Nanobody Variants Against a Rho-Binding Antiterminator

How does a binder grip exposed beta strands, where hydroxyls and backbone groups that need hydrogen bonds lie beside small hydrophobic patches? That was the problem posed by this site on the Rho-binding antiterminator from a Gammaproteobacteria bacterium. All structures and binding effects here were computed, and none was tested by experiment.

The target sequence was: MTTDYHPIGCDQHSVLELLALRQVPVEVQAITDDGAPSTCSGRVSDLLTRGGAEYLVVRDAGGQTTSIRLDRLVTISRRDGDVLWRRESVV

The starting nanobody was: QVQLVETGGGLVQPGGSLRLSCTASGFTLKYSTMNWVRQAPGKGLEWLSGIFWLEGNEYYVDSVKGRFTISRDNAKNTLYLQMNSLQPDDTAVYFCARDLGFTPDLGGSSAYWGQGTQVTVSS

Modelled complex:
Amino acid sequence: MTTDYHPIGCDQHSVLELLALRQVPVEVQAITDDGAPSTCSGRVSDLLTRGGAEYLVVRDAGGQTTSIRLDRLVTISRRDGDVLWRRESVV
Amino acid sequence: QVQLVETGGGLVQPGGSLRLSCTASGFTLKYSTMNWVRQAPGKGLEWLSGIFWLEGNEYYVDSVKGRFTISRDNAKNTLYLQMNSLQPDDTAVYFCARDLGFTPDLGGSSAYWGQGTQVTVSS
């Protein structure tokens, strides 16, 4: 259970909202609870709040969902590598 | 069919070095986020280091920072772990993995693992 959630800025959040509204197909690079880099692929299906933190929900082709805490997102890109969202550095 | 084959393990004295290799087949390593994990005798899996596919940022668990270096050679479809200043506590089977997943269990359905290579650090 994480206790160090750090909300992202409004401008960055608005991009995530649009990705979810449009269910954009993406490759998401993020850090796991253990600190490991990981990637998941799918469509952005939702933003949800749970336990004082907010999560990006990604649904894969098989219908399985992955919830990724927003402050652990690093980049979101199209499959060709075109970056759609990037966590602000130096924050 | 995805395969990962780890090599380069062995017996080494404390303070020594080893370079592990992980050769991938069935997918292009350049486009995959890759990790090294290990399992010491009687213990669970421990994540050590990883590298993102896009932009190639490298991450390390604190206990190996400065001693271990992850790298890749995309032309050879191979991931490396350079391990320096090895100590007996580094004794383990070392695995490379494609994606560890974001679910609570490391053995999630999206993870792909090699068979592992044994590293033994002993005087």

Residues were numbered sequentially along each chain, without an antibody scheme. At the start, CDR1 and framework W47 lay against the target's G35 to T39 stretch, CDR2 reached its Q29 and R86, and CDR3 covered the area around its S38. Each step was compared with the best design so far, called the reference.

1. T33S, in CDR1, decreased predicted affinity and was set aside. The threonine had rested against target P37 and S38 and hydrogen-bonded to T39. Serine kept the hydroxyl but lacked the methyl group, which may have helped to fill the space, although the variant could not be placed reliably enough to tell.

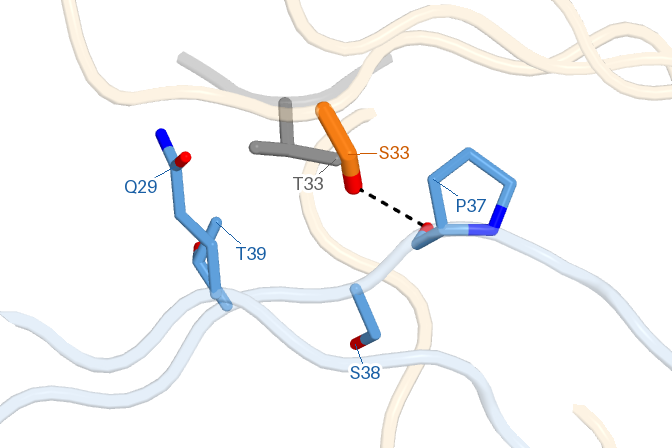
T33S is shown with the old side chain in gray, the new one in orange and target Q29, P37, S38 and T39 in blue. The close-ups each come from a single predicted structure, whose polar contacts are dashed; the text counts only contacts that most of the models share.

2. With F102L/L106G/G107K in CDR3, predicted affinity increased greatly, and this became the reference. L102 kept most of the phenylalanine's packing, including target T66 and I68, while its backbone gained hydrogen bonds to S38 and the backbone of T39. Binder D99 added a bond to target T39, though binder T33 and G101 lost hydrogen bonds. G106 and K107 only grazed the target. The loop may have settled better against the strand, but no single mutation could take the credit.

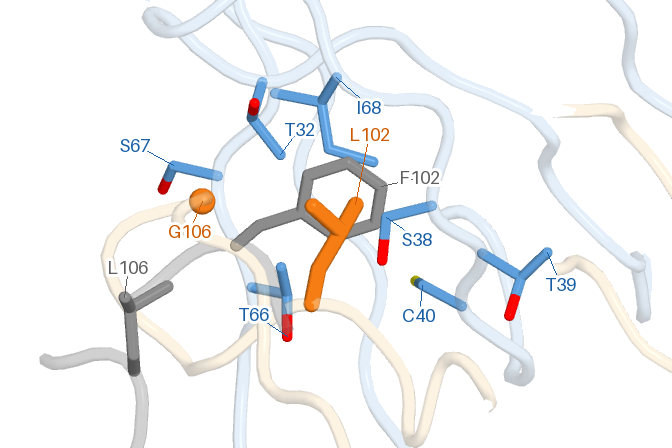
F102L and L106G appear beside target T32, S38 to C40 and T66 to I68.

3. The predicted effect of F52M, in CDR2, was positive, and it was carried forward. Methionine retained the ring's contacts with target Q29, A30, P37 and V74 and gave up I31. No new contact explained the gain; perhaps a flexible hydrophobic chain fitted this patch more comfortably.

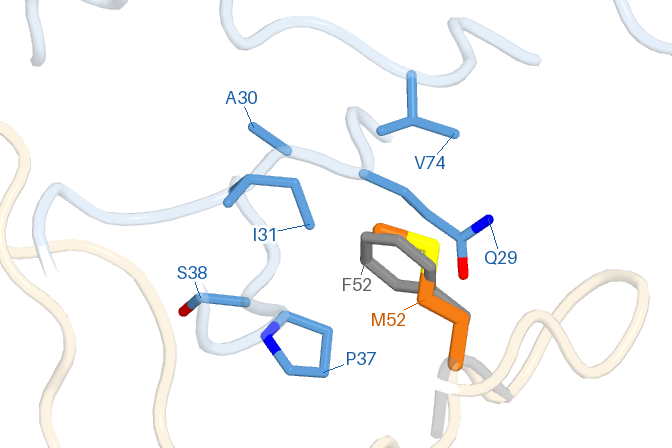
F52M is shown among target Q29, A30, I31, P37 and V74.

4. L102G sharply decreased predicted affinity, so leucine stayed. Glycine merely brushed target S38, losing the packing against T66 and I68 and the backbone hydrogen bonds to S38 and T39. Nearby, binder D99 lost bonds too. This suggested that the leucine side chain helped hold the loop where its polar groups could pair with the strand.

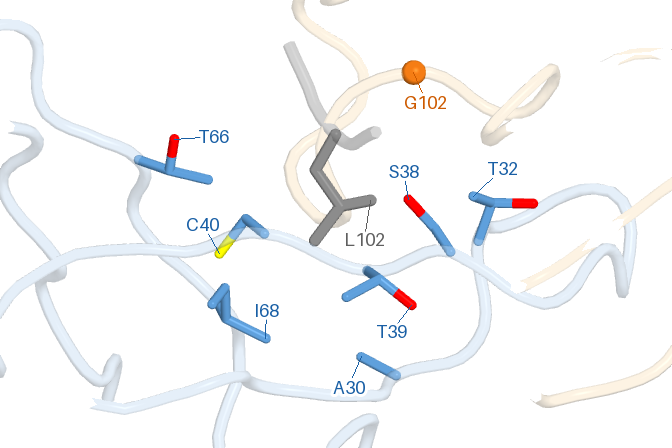
L102G is drawn with target S38, T39, T66 and I68.

5. T33L had a strongly negative predicted effect and was dropped. Leucine touched target S38 as well as P37, but elsewhere binder L54, E55 and D99 lost polar links to target Q29, R86 and the T39 backbone, respectively. The larger side chain may have pushed the neighboring loops out of position.

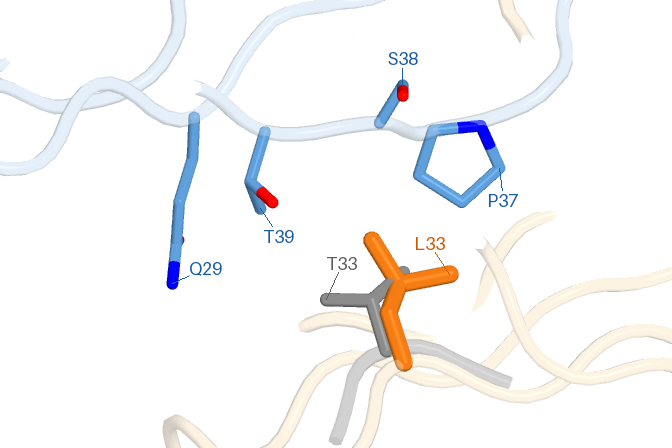
T33L appears with target Q29, P37, S38 and T39.

6. For G50A/E55Y/G101R, spanning CDR2 and CDR3, predicted affinity fell steeply, and the reference stood. Both glycines had lightly touched the target's P37 to T39 stretch, and E55 had formed a salt bridge with target R86. The variant had no dependable binding geometry. Lost charge and added bulk were both plausible causes, and this step could not separate them.

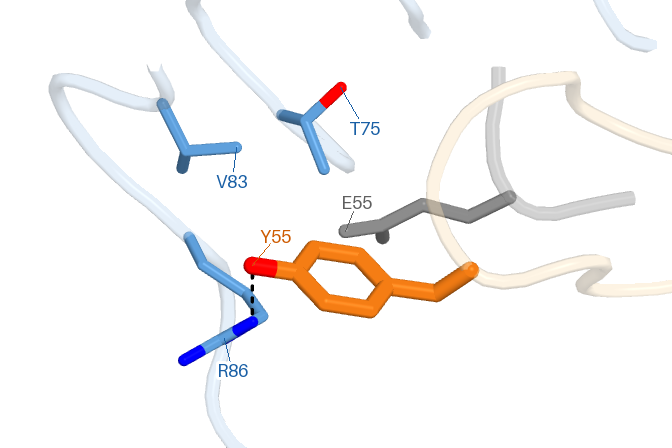
E55Y is shown near target T75, V83 and R86.

7. M52F/D99N/T103S decreased predicted affinity and was not kept. Phenylalanine regained target I31, while serine lost a faint contact with target T66. N99 still bonded to target S38 but no longer to T39, and binder L102 lost its backbone bonds to both. New hydrogen bonds from CDR1 apparently did not compensate, though each mutation's share remained uncertain.

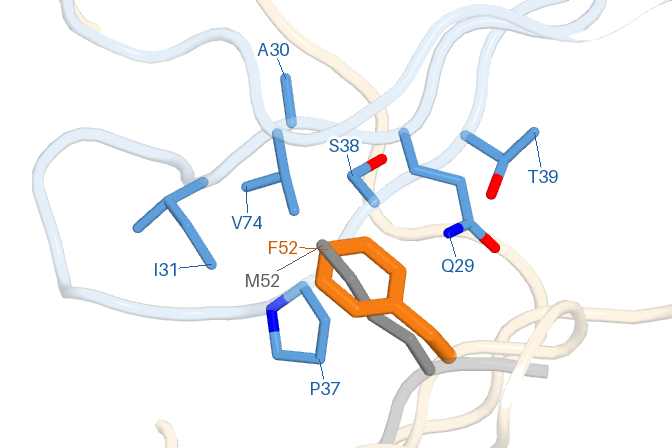
M52F is drawn against target Q29, A30, I31, P37 and V74.

8. The predicted effect of L54F/G106K/G108E was strongly negative, leaving the reference unchanged. In CDR2, F54 kept the backbone bond to target Q29 and added packing against G81 and V83. In CDR3, K106 found no steady partner, E108 only skimmed target Q64, and L102 lost its backbone pairing with target T39. Replacing the glycines may have distorted that loop, but the phenylalanine could also have contributed.

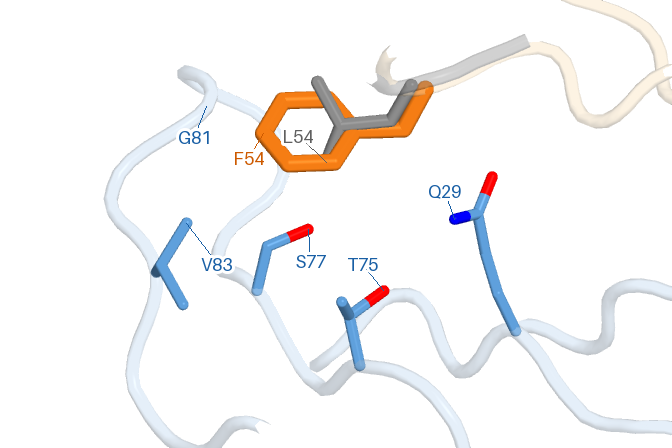
L54F appears alongside target Q29, G81 and V83.

9. D99N on its own greatly decreased predicted affinity, and aspartate was retained. The amide still bonded to target S38 and the T39 backbone, but the other bond to T39 disappeared, as did the backbone bonds of binder L102. Asparagine replaces an acceptor oxygen with a donor and removes the charge, so the carboxylate probably organized this network. The contacts did not explain why the combination in step 7 cost less.

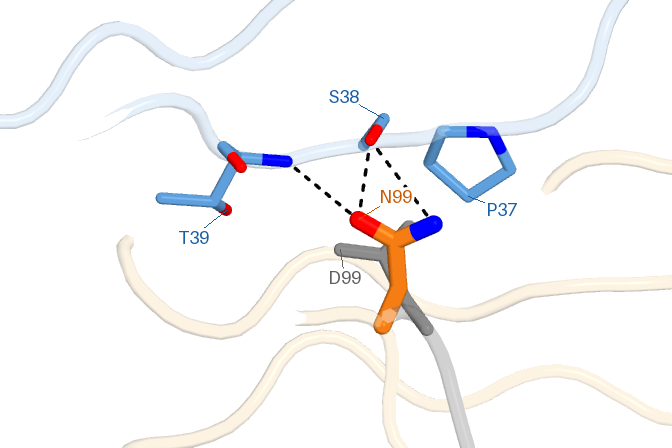
D99N is shown with target P37, S38 and T39.

10. Predicted affinity also decreased sharply with L102R, which was discarded. Arginine formed a salt bridge with target D34 and kept the backbone bond to S38, but gave up the packing against S38, T66 and I68 and the pairing with T39. An ion pair seemed a poor substitute for hydrophobic contact here, consistent with the glycine result.

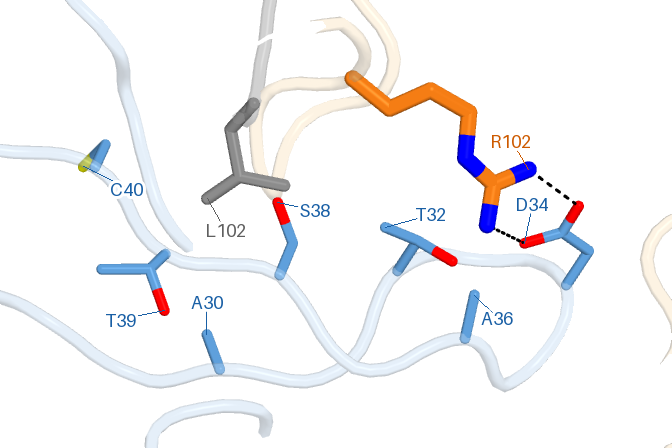
L102R is drawn among target T32, D34, S38 and T39.

11. L54V produced a large negative predicted effect, so leucine remained. Valine lay against target Q29, but the backbone hydrogen bond to that residue was gone. Branching close to the main chain may have disfavored the shape needed for that bond, which both leucine and phenylalanine had allowed.

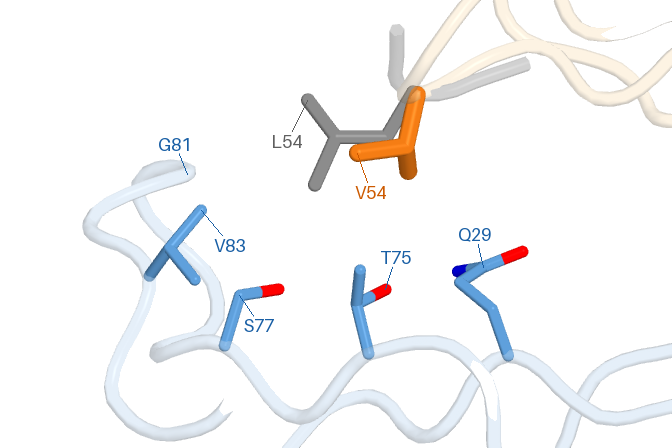
L54V appears near target Q29, T75 and V83.

12. Y59T, in CDR2, increased predicted affinity and joined the reference. Tyrosine had leaned on target I31 and P37, which threonine scarcely reached. Binder N35, however, gained packing against P37 and a hydrogen bond to its backbone, and binder W53 settled against target Q29, while M52 lost target A30. Removing the ring may have let neighboring residues sit closer.

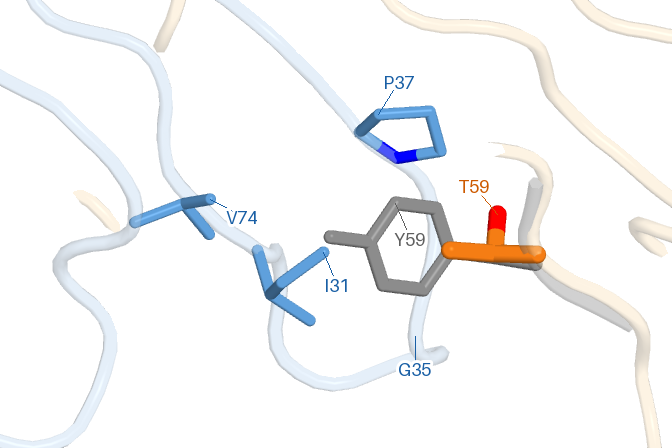
Y59T is shown beside target I31, G35, P37 and V74.

13. With T33R, the predicted effect was strongly negative, and threonine stayed. It had sat against target P37, whereas the arginine variant yielded no trustworthy complex. A long, charged side chain probably found too little room, in line with the leucine result at this position.

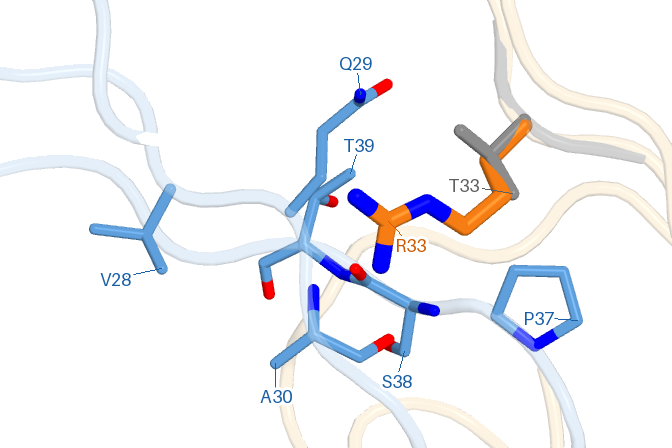
T33R, laid onto the reference pose, is shown with target Q29, P37, S38 and T39.

14. M52I/P104Y/S109T caused a large decrease in predicted affinity and was rejected. In the reference, M52 contacted target Q29, P37 and V74, P104 paired backbone to backbone with target S67, and S109 lightly touched target T32 and S38. The variant's placement was too uncertain to trace the loss to any one mutation.

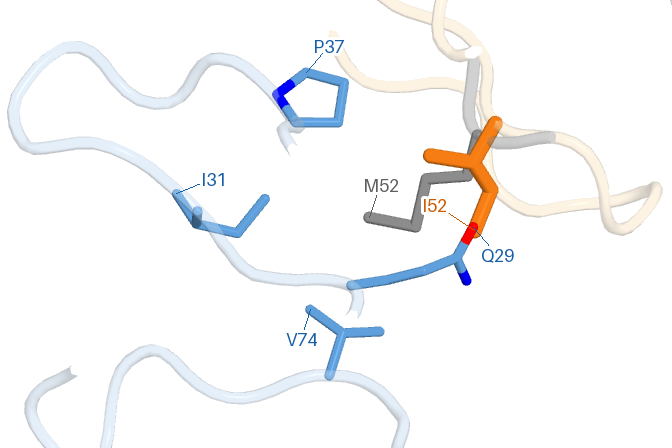
M52I, overlaid on the reference pose, appears with target Q29, I31, P37 and V74.

15. P104T alone had a strongly negative predicted effect, so proline was kept. No reliable arrangement emerged for this variant. Because the proline had bonded to target S67 through its backbone, its ring may have served to hold CDR3 in shape. Losing that restraint could also have mattered for tyrosine in step 14.

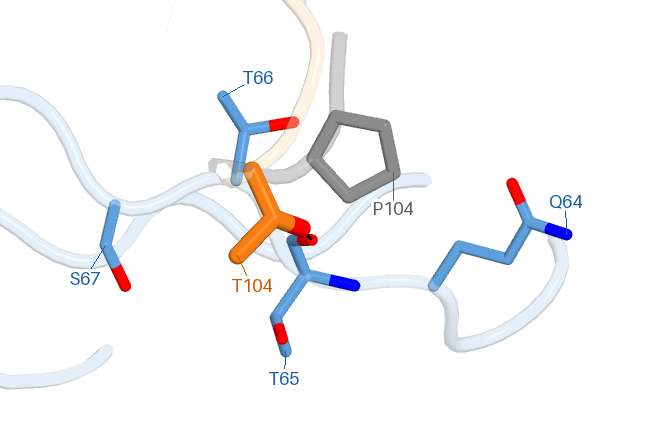
P104T is drawn next to target Q64, T65, T66 and S67.

16. T33Y greatly decreased predicted affinity and was not adopted. Threonine's contact with target P37 gave way to a complex that could not be modeled with confidence. Since serine, leucine and arginine had also fared worse, this position seemed to need threonine's compact, branched shape more than a hydroxyl alone.

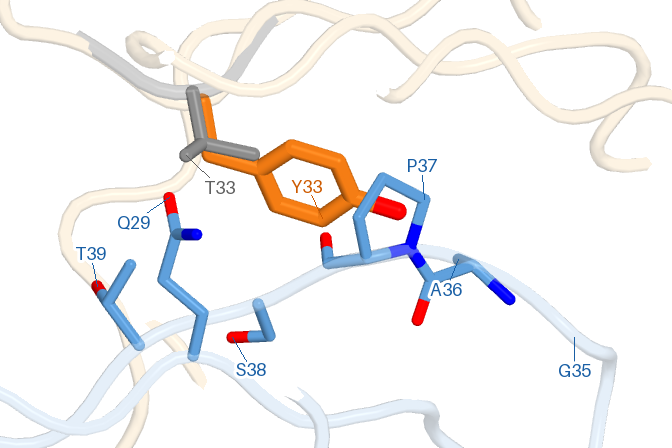
T33Y, placed on the reference pose, is shown with target Q29 and G35 to T39.

The best design was the reference from step 12, carrying F52M/Y59T/F102L/L106G/G107K. It had a confidently modeled interface and a predicted affinity far above that of the start.

Its sequence was: QVQLVETGGGLVQPGGSLRLSCTASGFTLKYSTMNWVRQAPGKGLEWLSGIMWLEGNETYVDSVKGRFTISRDNAKNTLYLQMNSLQPDDTAVYFCARDLGLTPDGKGSSAYWGQGTQVTVSS

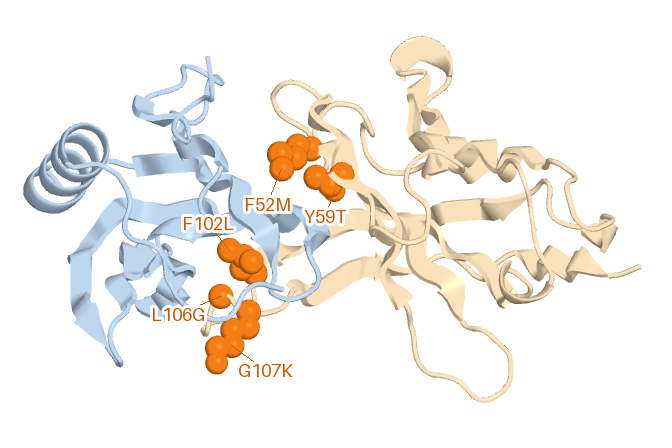
The whole final complex shows the target in pale blue and the binder in pale orange, with side chains that differ from the start as orange spheres.

What did this target want from a binder? The predictions favored hydrogen bonds along its strands, supported by hydrophobic side chains of moderate size. In CDR3, that meant a carboxylate at 99 and leucine at 102 against target S38 and T39, with proline at 104. In the best design, the backbones of P104 and G106 paired with target S67, and that of K107 with target D33.

Around target P37, the models favored threonine at 33, flexible methionine at 52 and the smaller threonine at 59, alongside binder N35 and W47, which were never varied. Binder W53 and L54 held target Q29 through their backbones, and E55 paired with target R86, though its contribution was never isolated. The predictions argued against bulk at 33, valine at 54, an amide at 99, glycine or arginine at 102, and replacing the proline at 104. New local contacts repeatedly failed to raise predicted affinity when backbone hydrogen bonds were lost in exchange.